The starting design was a nanobody modelled against a polymerase beta nucleotidyltransferase domain-containing protein from the unclassified Parcubacteria group. Its CDR2 lay on the target's N-terminal helix, while CDR3 reached a neighbouring patch of helix, loop and strand. All structures and effects on binding here were computed from a model's assessment of the predicted interface, not measured.

Target: MNLTKKQLKELEKCFKKEPLVKLAYLFGSQATGDTGPLSDYDFAVYADTNDKKESFYLKCRLNGCITGILHTDKVDVVMLDHSDSPVLKYNAIVDGILLYEQEPYKVQVEPRVMNEYFDYTQNMIRHQLTNLTI

Starting nanobody: EVQLVESGGGVVQPGRSLRLSCAASGFTFSFYDMHWVRQAPGKGLEWIGNINVLGTAKYNPSLKSLVTISRDDSTNTLYLQMNSLRAEDTAIYYCARKPGAYGSGLEGLDSWGKGTLVTVSS

This is the structural model for those sequences.
């Protein structure tokens, strides 16, 4: 399932009206074109806040706005500022489509996501080597 | 297969304007950020700018006042308008596709055209 240009512009408005939102990406199967009848719309959002409650309520407001535009509950919003998943964040910025940004957040946030992912993969390789008894 | 074909290059006099075109095929053009890049003789690649899926353009700050990027998704065509051309604008001009969001400038460009030569000479 591909988004229309009208839907993309309406989604941009959802992000723009939220002052905390600094970056927004569409990723997953809808961004890569690997769609099926059970495909989700996956969004990754960076909010400029250290407050987990603020980030959570923002996530809820964005989910409401996006589901209203897309007419589906198959929407997932990942908060890049508070997500525990380095792989998910990596996939969002590497394979995703940037829908909204404010300067200079892209150049600040994307390297941090990459560094977090690199550290995660180094730790996973070390665990695999530790678990492989010779 | 992804194909990008630049056109509109040639010899132009200083101070004139020129519009380059990039015809895209083999992919859904409207889903991709599209970029212009140039390479002057004996120099490295210089990022000119991009235009996103929403039609919003961003430019290399050093070129911002001299160029305009636009796209026509109905004809799968990317455009570069260049004004007040100077000798230092002599270069091969490439269009390129960016499949993912990560990075800026020249980072993450996966498909390139063969380029069109612009020569600014009296």
């Amino acid at each position: 399932m591909n988004l229309t240009k009208k839907q993309l512009k309406e989604l941009e408005k959802c992000f723009k009206k939220e002052p905390l939102v600094k970056l927004a990406y569409l990723f997953g199967s809808q961004a890569t074109g690997d769609t099926g009848p059970l495909s989700d719309y996956d969004f990754a959002v960076y909010a400029d806040t250290n407050d987990k409650k603020e980030s959570f309520y923002l996530k809820c407001r964005l989910n409401g706005c996006i589901t209203g535009i897309l007419h589906t509950d198959k929407v997932d919003v990942v908060m890049l500022d508070h997500s525990d998943s380095p792989v998910l964040k990596y996939n969002a910025i590497v394979d995703g489509i940037l829908l909204y940004e404010q300067e200079p957040y892209k150049v600040q946030v994307e390297p941090r996501v990459m560094n977090e992912y690199f550290d995660y993969t180094q730790n996973m390789i070390r665990h695999q080597l530790t678990n492989l008894t010779i | 297969e992804v194909q990008l074909v630049e056109s509109g290059g040639g010899v132009v006099q200083p101070g004139r304007s020129l519009r380059l075109s990039c015809a895209a095929s083999g992919f859904t053009f409207s889903f991709y950020d599209m970029h212009w890049v140039r390479q002057a003789p004996g120099k490295g690649l210089e990022w000119i700018g991009n235009i996103n899926v929403l039609g919003t353009a961003k430019y290399n700050p050093s070129l911002k006042s001299l160029v305009t990027i636009s796209r026509d998704d109905s004809t799968n065509t990317l455009y570069l308008q260049m004004n007040s051309l100077r000798a230092e604008d002599t270069a091969i001009y490439y269009c390129a596709r960016k499949p993912g969001a990560y990075g800026s400038g020249l980072e993450g460009l996966d498909s390139w055209g063969k380029g069109t030569l612009v020569t600014v000479s009296s």

Numbering runs sequentially along each chain, not by an antibody scheme. The nanobody's Leu54 rested on the N-terminal helix, its Asp73 paired with target Lys5, and its Lys58 with target Glu101 and Glu103. In CDR3, Ala101, Tyr102 and Gly103 hydrogen-bonded to the target through their backbones.

The first candidate changed leucine 54 to isoleucine and proline 99 to serine. Leu54 had packed against target Leu8, Lys9 and Glu12, while Pro99 grazed Asp95. The predicted loss was large. No reliable pose emerged, leaving the cause open.

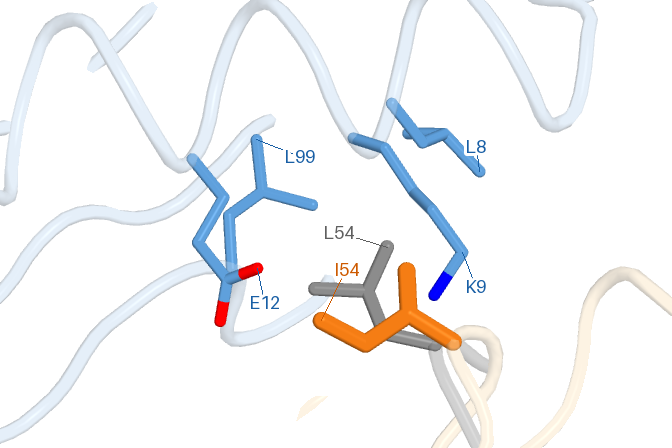
Leucine 54 (gray) to isoleucine (orange), overlaid on the earlier pose, with target Leu8, Lys9 and Glu12 in blue. Dashes in these pictures mark polar contacts in a single prediction; the description keeps to bonds found in a majority of the models.

Next came alanine 101 to tyrosine with tyrosine 102 to methionine. Ala101 had touched target Tyr25 and Leu98, and Tyr102 had covered target Ile93, Val94, Glu110 and Met114. This candidate was predicted to bind far more weakly and could not be placed confidently, perhaps because position 101 lacked room for a ring.

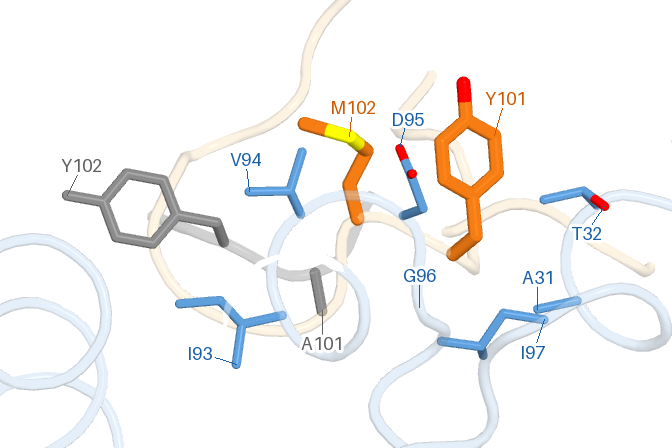
Alanine 101 to tyrosine and tyrosine 102 to methionine, overlaid on the earlier pose near target Ile93 and Val94.

Alanine 101 to phenylalanine and tyrosine 102 to arginine altered the same contacts. Another large predicted loss followed, with no settled pose. Crowding, or charge on a mostly nonpolar patch, could have been responsible.

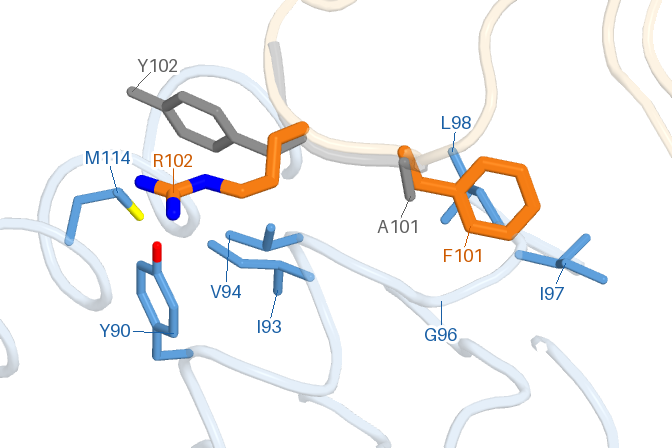
Alanine 101 to phenylalanine and tyrosine 102 to arginine, overlaid on the earlier pose near target Ile93 and Met114.

Leucine 54 to phenylalanine, on the helix, was paired with glycine 103 to lysine, where the backbone had bonded to target Lys106 and Glu110. Predicted binding was much weaker and the pose uncertain. Either larger side chain might have disturbed a close fit.

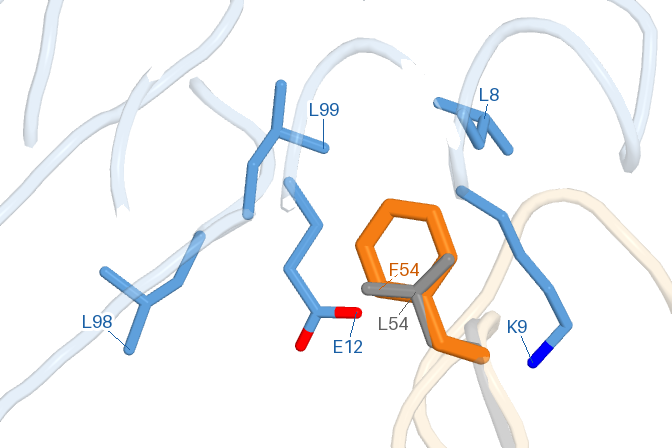
Leucine 54 to phenylalanine, overlaid on the earlier pose beside target Leu8, Lys9 and Glu12.

Tyrosine 102 to threonine replaced the ring lying over target Ile93, Val94, Glu110 and Met114. This alone brought a large predicted loss. No convincing pose remained; threonine was probably too short to cover that surface.

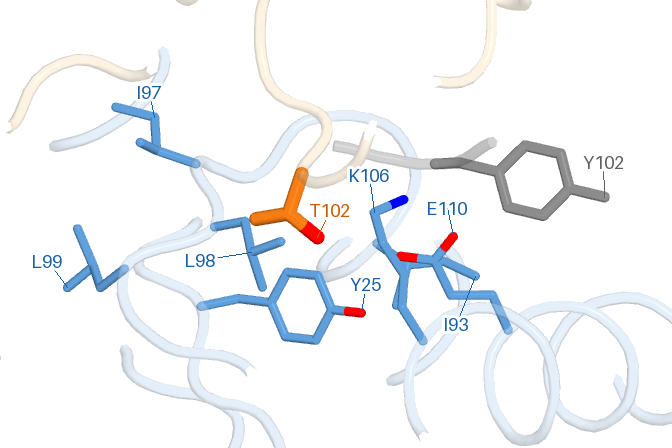
Tyrosine 102 to threonine, overlaid on the earlier pose near target Ile93 and Glu110.

Glycine 55 to aspartate put a side chain where there had been no consistent contact. The predicted gain was large, making this the best design so far. Asp55 formed a salt bridge with target Lys5, apparently outweighing the like charge of nanobody Arg71, now close to that lysine.

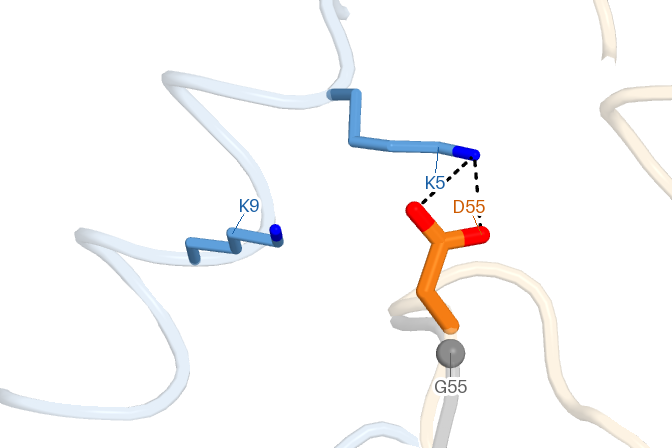
Glycine 55 to aspartate, with target Lys5 and Lys9.

Phenylalanine 31 to tyrosine came with alanine 101 to glycine. Phe31 had rested on target Met1, and Ala101 on target Tyr25 and Leu98. The pair gave a predicted loss. Tyr31 hydrogen-bonded to the backbone of target Met1, Asn2 and Leu3, but Gly101 kept only its backbone bonds, and nanobody Lys98 approached target Lys106. Lost packing and charge repulsion may both have contributed.

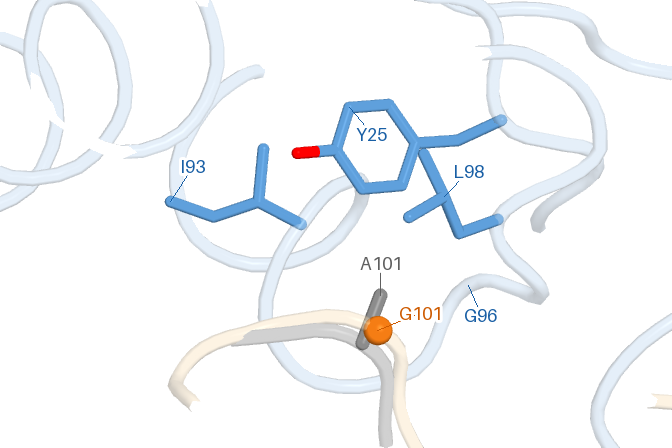
Alanine 101 to glycine, with target Tyr25 and Leu98.

Phenylalanine 31 to tyrosine, at target Met1, was then combined with proline 99 to arginine, at the fringe of target Asp95. This candidate was predicted to bind more tightly, and both edits were kept. Tyr31 packed against target Asn2, Leu3 and Ile97 and bonded to Leu3's backbone, while Arg99 made a salt bridge with Asp95. Either could explain the gain.

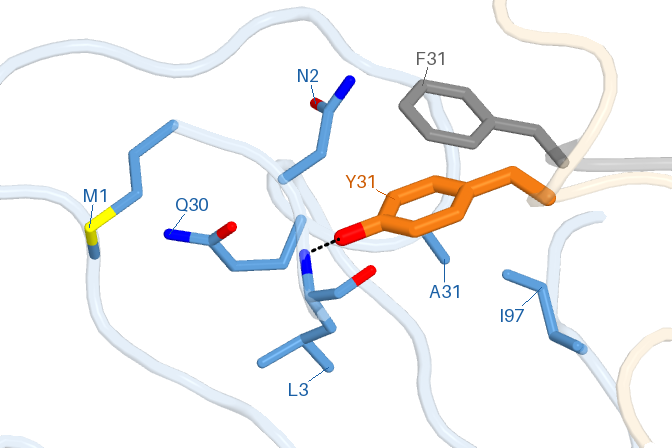
Phenylalanine 31 to tyrosine, with target Asn2, Leu3 and Ile97.

The next edits were glycine 100 to asparagine and alanine 101 to glutamine. Gly100 had skimmed target Ile93 through Gly96, beside Ala101's seat on Tyr25 and Leu98. Predicted binding fell sharply. Asn100 met target Val94, but Gln101 lost the backbone bonds to Ile93 and Gly96, and nanobody Tyr31 left target Asn2 and Leu3. The added bulk probably displaced the loop.

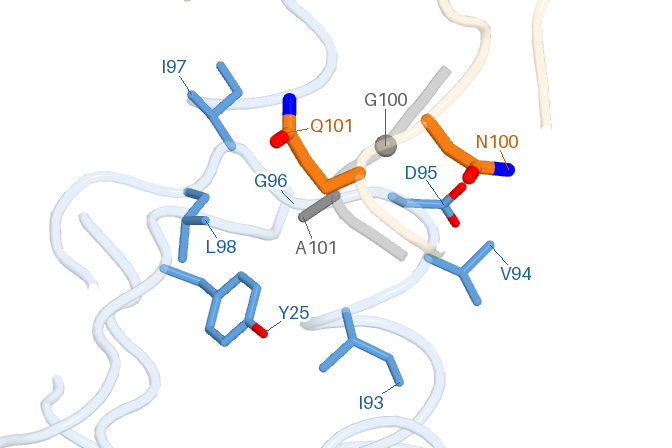
Glycine 100 to asparagine and alanine 101 to glutamine, with target Tyr25 and Ile93 through Leu98.

Tyrosine 31 to isoleucine and tyrosine 102 to methionine replaced the rings on target Leu3 and around target Ile93, respectively. The result was a large predicted loss. Met102 retained tyrosine's partners, whereas Ile31 touched only target Met1 and lacked the hydrogen bond. That suggested position 31 mattered, without isolating it.

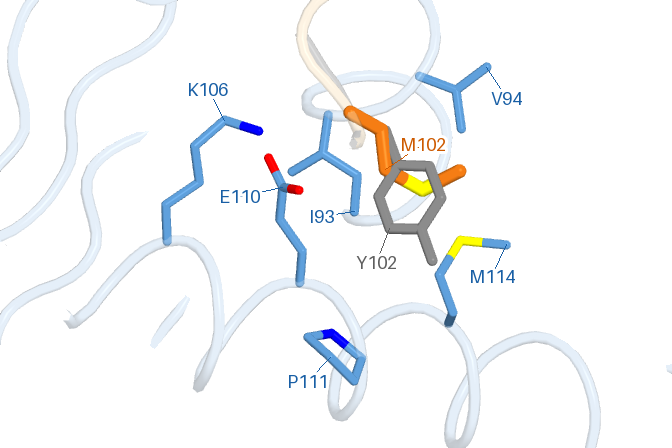
Tyrosine 102 to methionine, with target Ile93, Val94 and Met114.

Aspartate 55 to tyrosine changed the partner of target Lys5, while tyrosine 102 to tryptophan enlarged the ring on the Ile93 patch. Much weaker binding was predicted. Trp102 kept the same neighbours, but Tyr55 merely leaned on Lys5, and nanobody Tyr31 lost its bond to target Leu3. The missing salt bridge was a likely contributor.

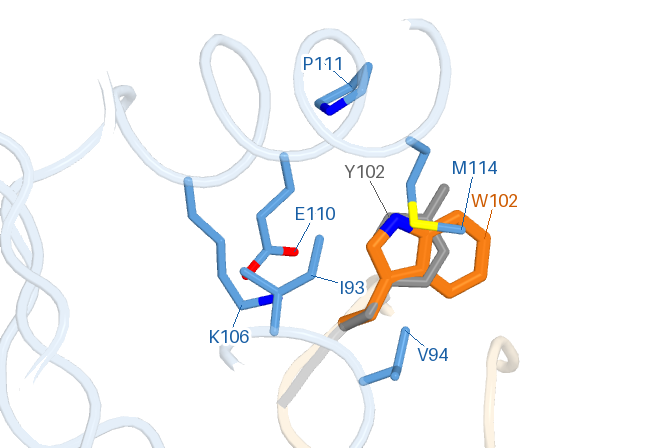
Tyrosine 102 to tryptophan, with target Ile93, Glu110 and Met114.

Leucine 54 to tryptophan changed a residue by then nestled among target Leu8, Lys9, Glu12 and Leu99. It produced a large predicted loss and no dependable pose. The indole was presumably too big for that niche.

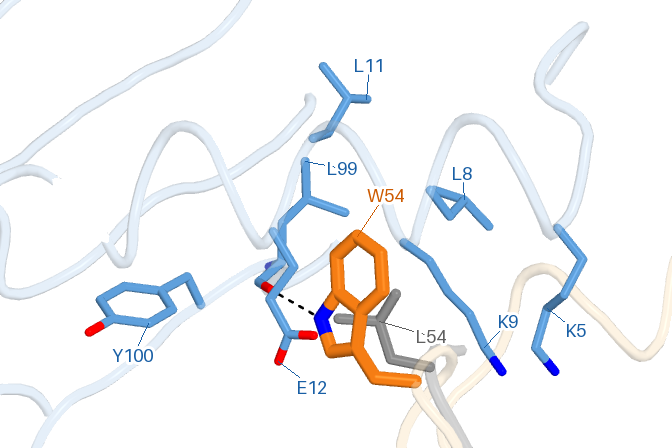
Leucine 54 to tryptophan, with target Leu8, Glu12 and Leu99.

Leucine 54 to threonine and aspartate 55 to tyrosine altered both that niche and the bridge to target Lys5. This candidate was predicted to bind far more weakly. Thr54 hydrogen-bonded to target Glu12 but gave up the other packing, Tyr55 lay against Lys5, and nanobody Asp73 lost its salt bridge too. One hydrogen bond seemed poor compensation.

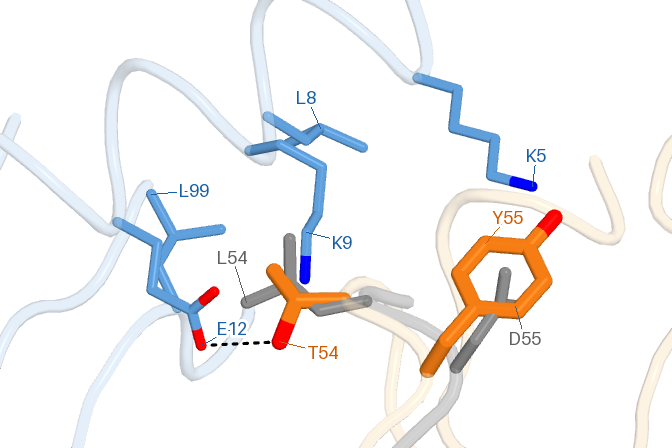
Leucine 54 to threonine and aspartate 55 to tyrosine, with target Lys5, Leu8 and Glu12.

Threonine 28 to aspartate changed a residue that only brushed target Asn2. Predicted binding was essentially unchanged, and the edit was not kept. Asp28 just reached target Met1, probably too peripheral to matter.

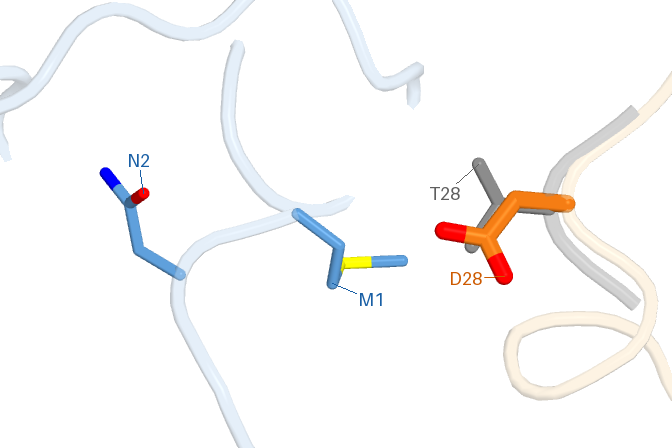
Threonine 28 to aspartate, with target Met1 and Asn2.

Serine 30 to isoleucine accompanied alanine 101 to serine. Ser30 had scarcely reached target Leu8, while Ala101 sat on target Tyr25 and Leu98. A predicted gain carried both edits into the best design so far. Ile30 packed against target Thr4; Ser101 met target Tyr25 and Ile93 and hydrogen-bonded to Glu110, which lost its bond to nanobody Gly103. The new packing, the compact hydroxyl or both may have helped.

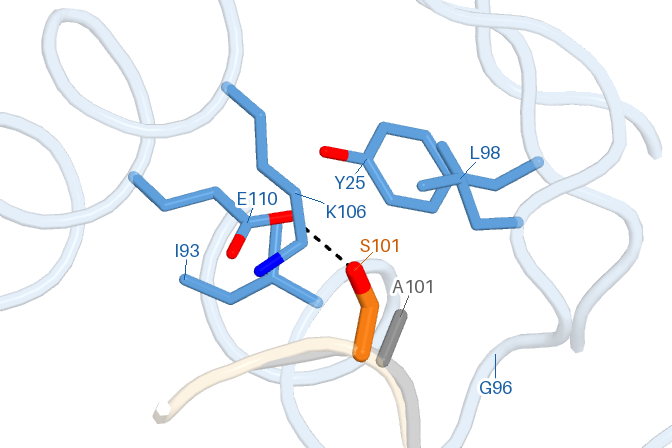
Alanine 101 to serine, with target Tyr25, Ile93 and Glu110.

Serine 101 to methionine then replaced that partner of target Tyr25, Ile93 and Glu110. The predicted loss was large. Met101 shifted onto target Val94 and lost the bonds to Ile93 and Glu110, as though a long side chain could not fit.

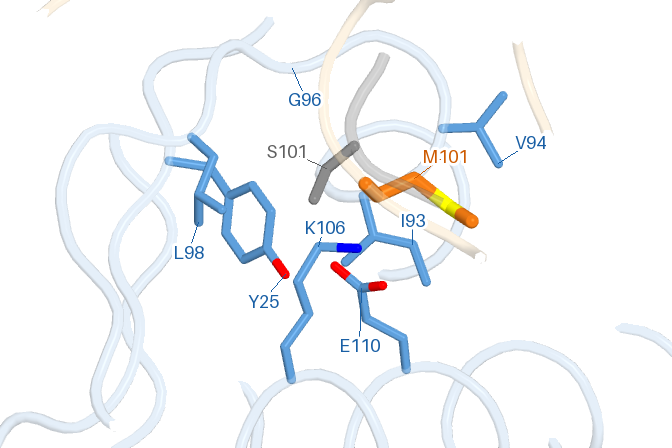
Serine 101 to methionine, with target Tyr25, Val94 and Glu110.

Tyrosine 32 to arginine came with glycine 103 to arginine. Tyr32 had lightly touched target Ala31, and Gly103 target Lys106 and Glu110. Binding was predicted to weaken. Arg32 bonded to the backbone of target Ala31 and Asp95, and Arg103 only grazed Lys106. Nanobody Leu54 and Lys58 lost target Leu99 and Glu101, respectively, suggesting an unfavourable shift despite added packing elsewhere.

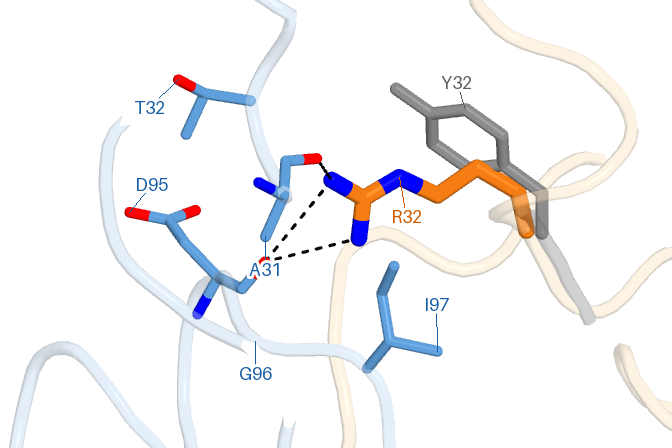
Tyrosine 32 to arginine, with target Ala31 and Asp95.

Aspartate 55 to glutamate lengthened a side chain that now bridged target Lys5 and Lys9. This gave a predicted loss. Glu55 paired only with Lys9, so the shorter acid apparently placed its charge better.

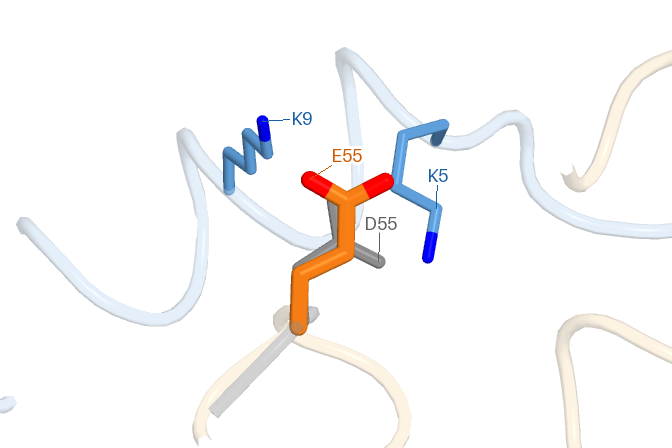
Aspartate 55 to glutamate, with target Lys5 and Lys9.

The best design overall carried Ile30, Tyr31, Asp55, Arg99 and Ser101. Its interface was confidently modelled, and it was predicted to bind far more tightly than the start.

Final nanobody: EVQLVESGGGVVQPGRSLRLSCAASGFTFIYYDMHWVRQAPGKGLEWIGNINVLDTAKYNPSLKSLVTISRDDSTNTLYLQMNSLRAEDTAIYYCARKRGSYGSGLEGLDSWGKGTLVTVSS

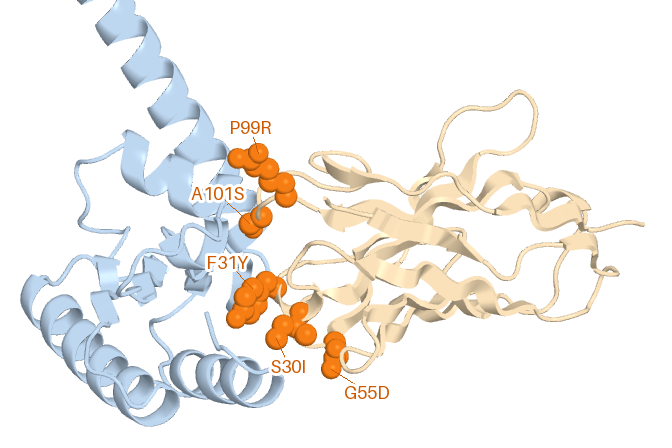
The final complex, with the target pale blue, the nanobody pale orange and side chains differing from the start as orange spheres.

Against the target's N-terminal helix, the predictions favoured a binder with leucine at 54 for packing and aspartate at 55 for target Lys5 and Lys9, the clearest single gain. In CDR3 they favoured serine or alanine at 101, small enough to preserve backbone bonding to target Ile93, and tyrosine at 102. The binder's Tyr31 with Arg99, and Ile30 with Ser101, were supported only as pairs, while its Lys58 and Asp73 supplied further salt bridges. The predictions argued most directly against tryptophan at 54, a longer acid at 55, bulk at 101 and threonine at 102; candidates with a long basic residue at 103 also fared worse, though always alongside another edit.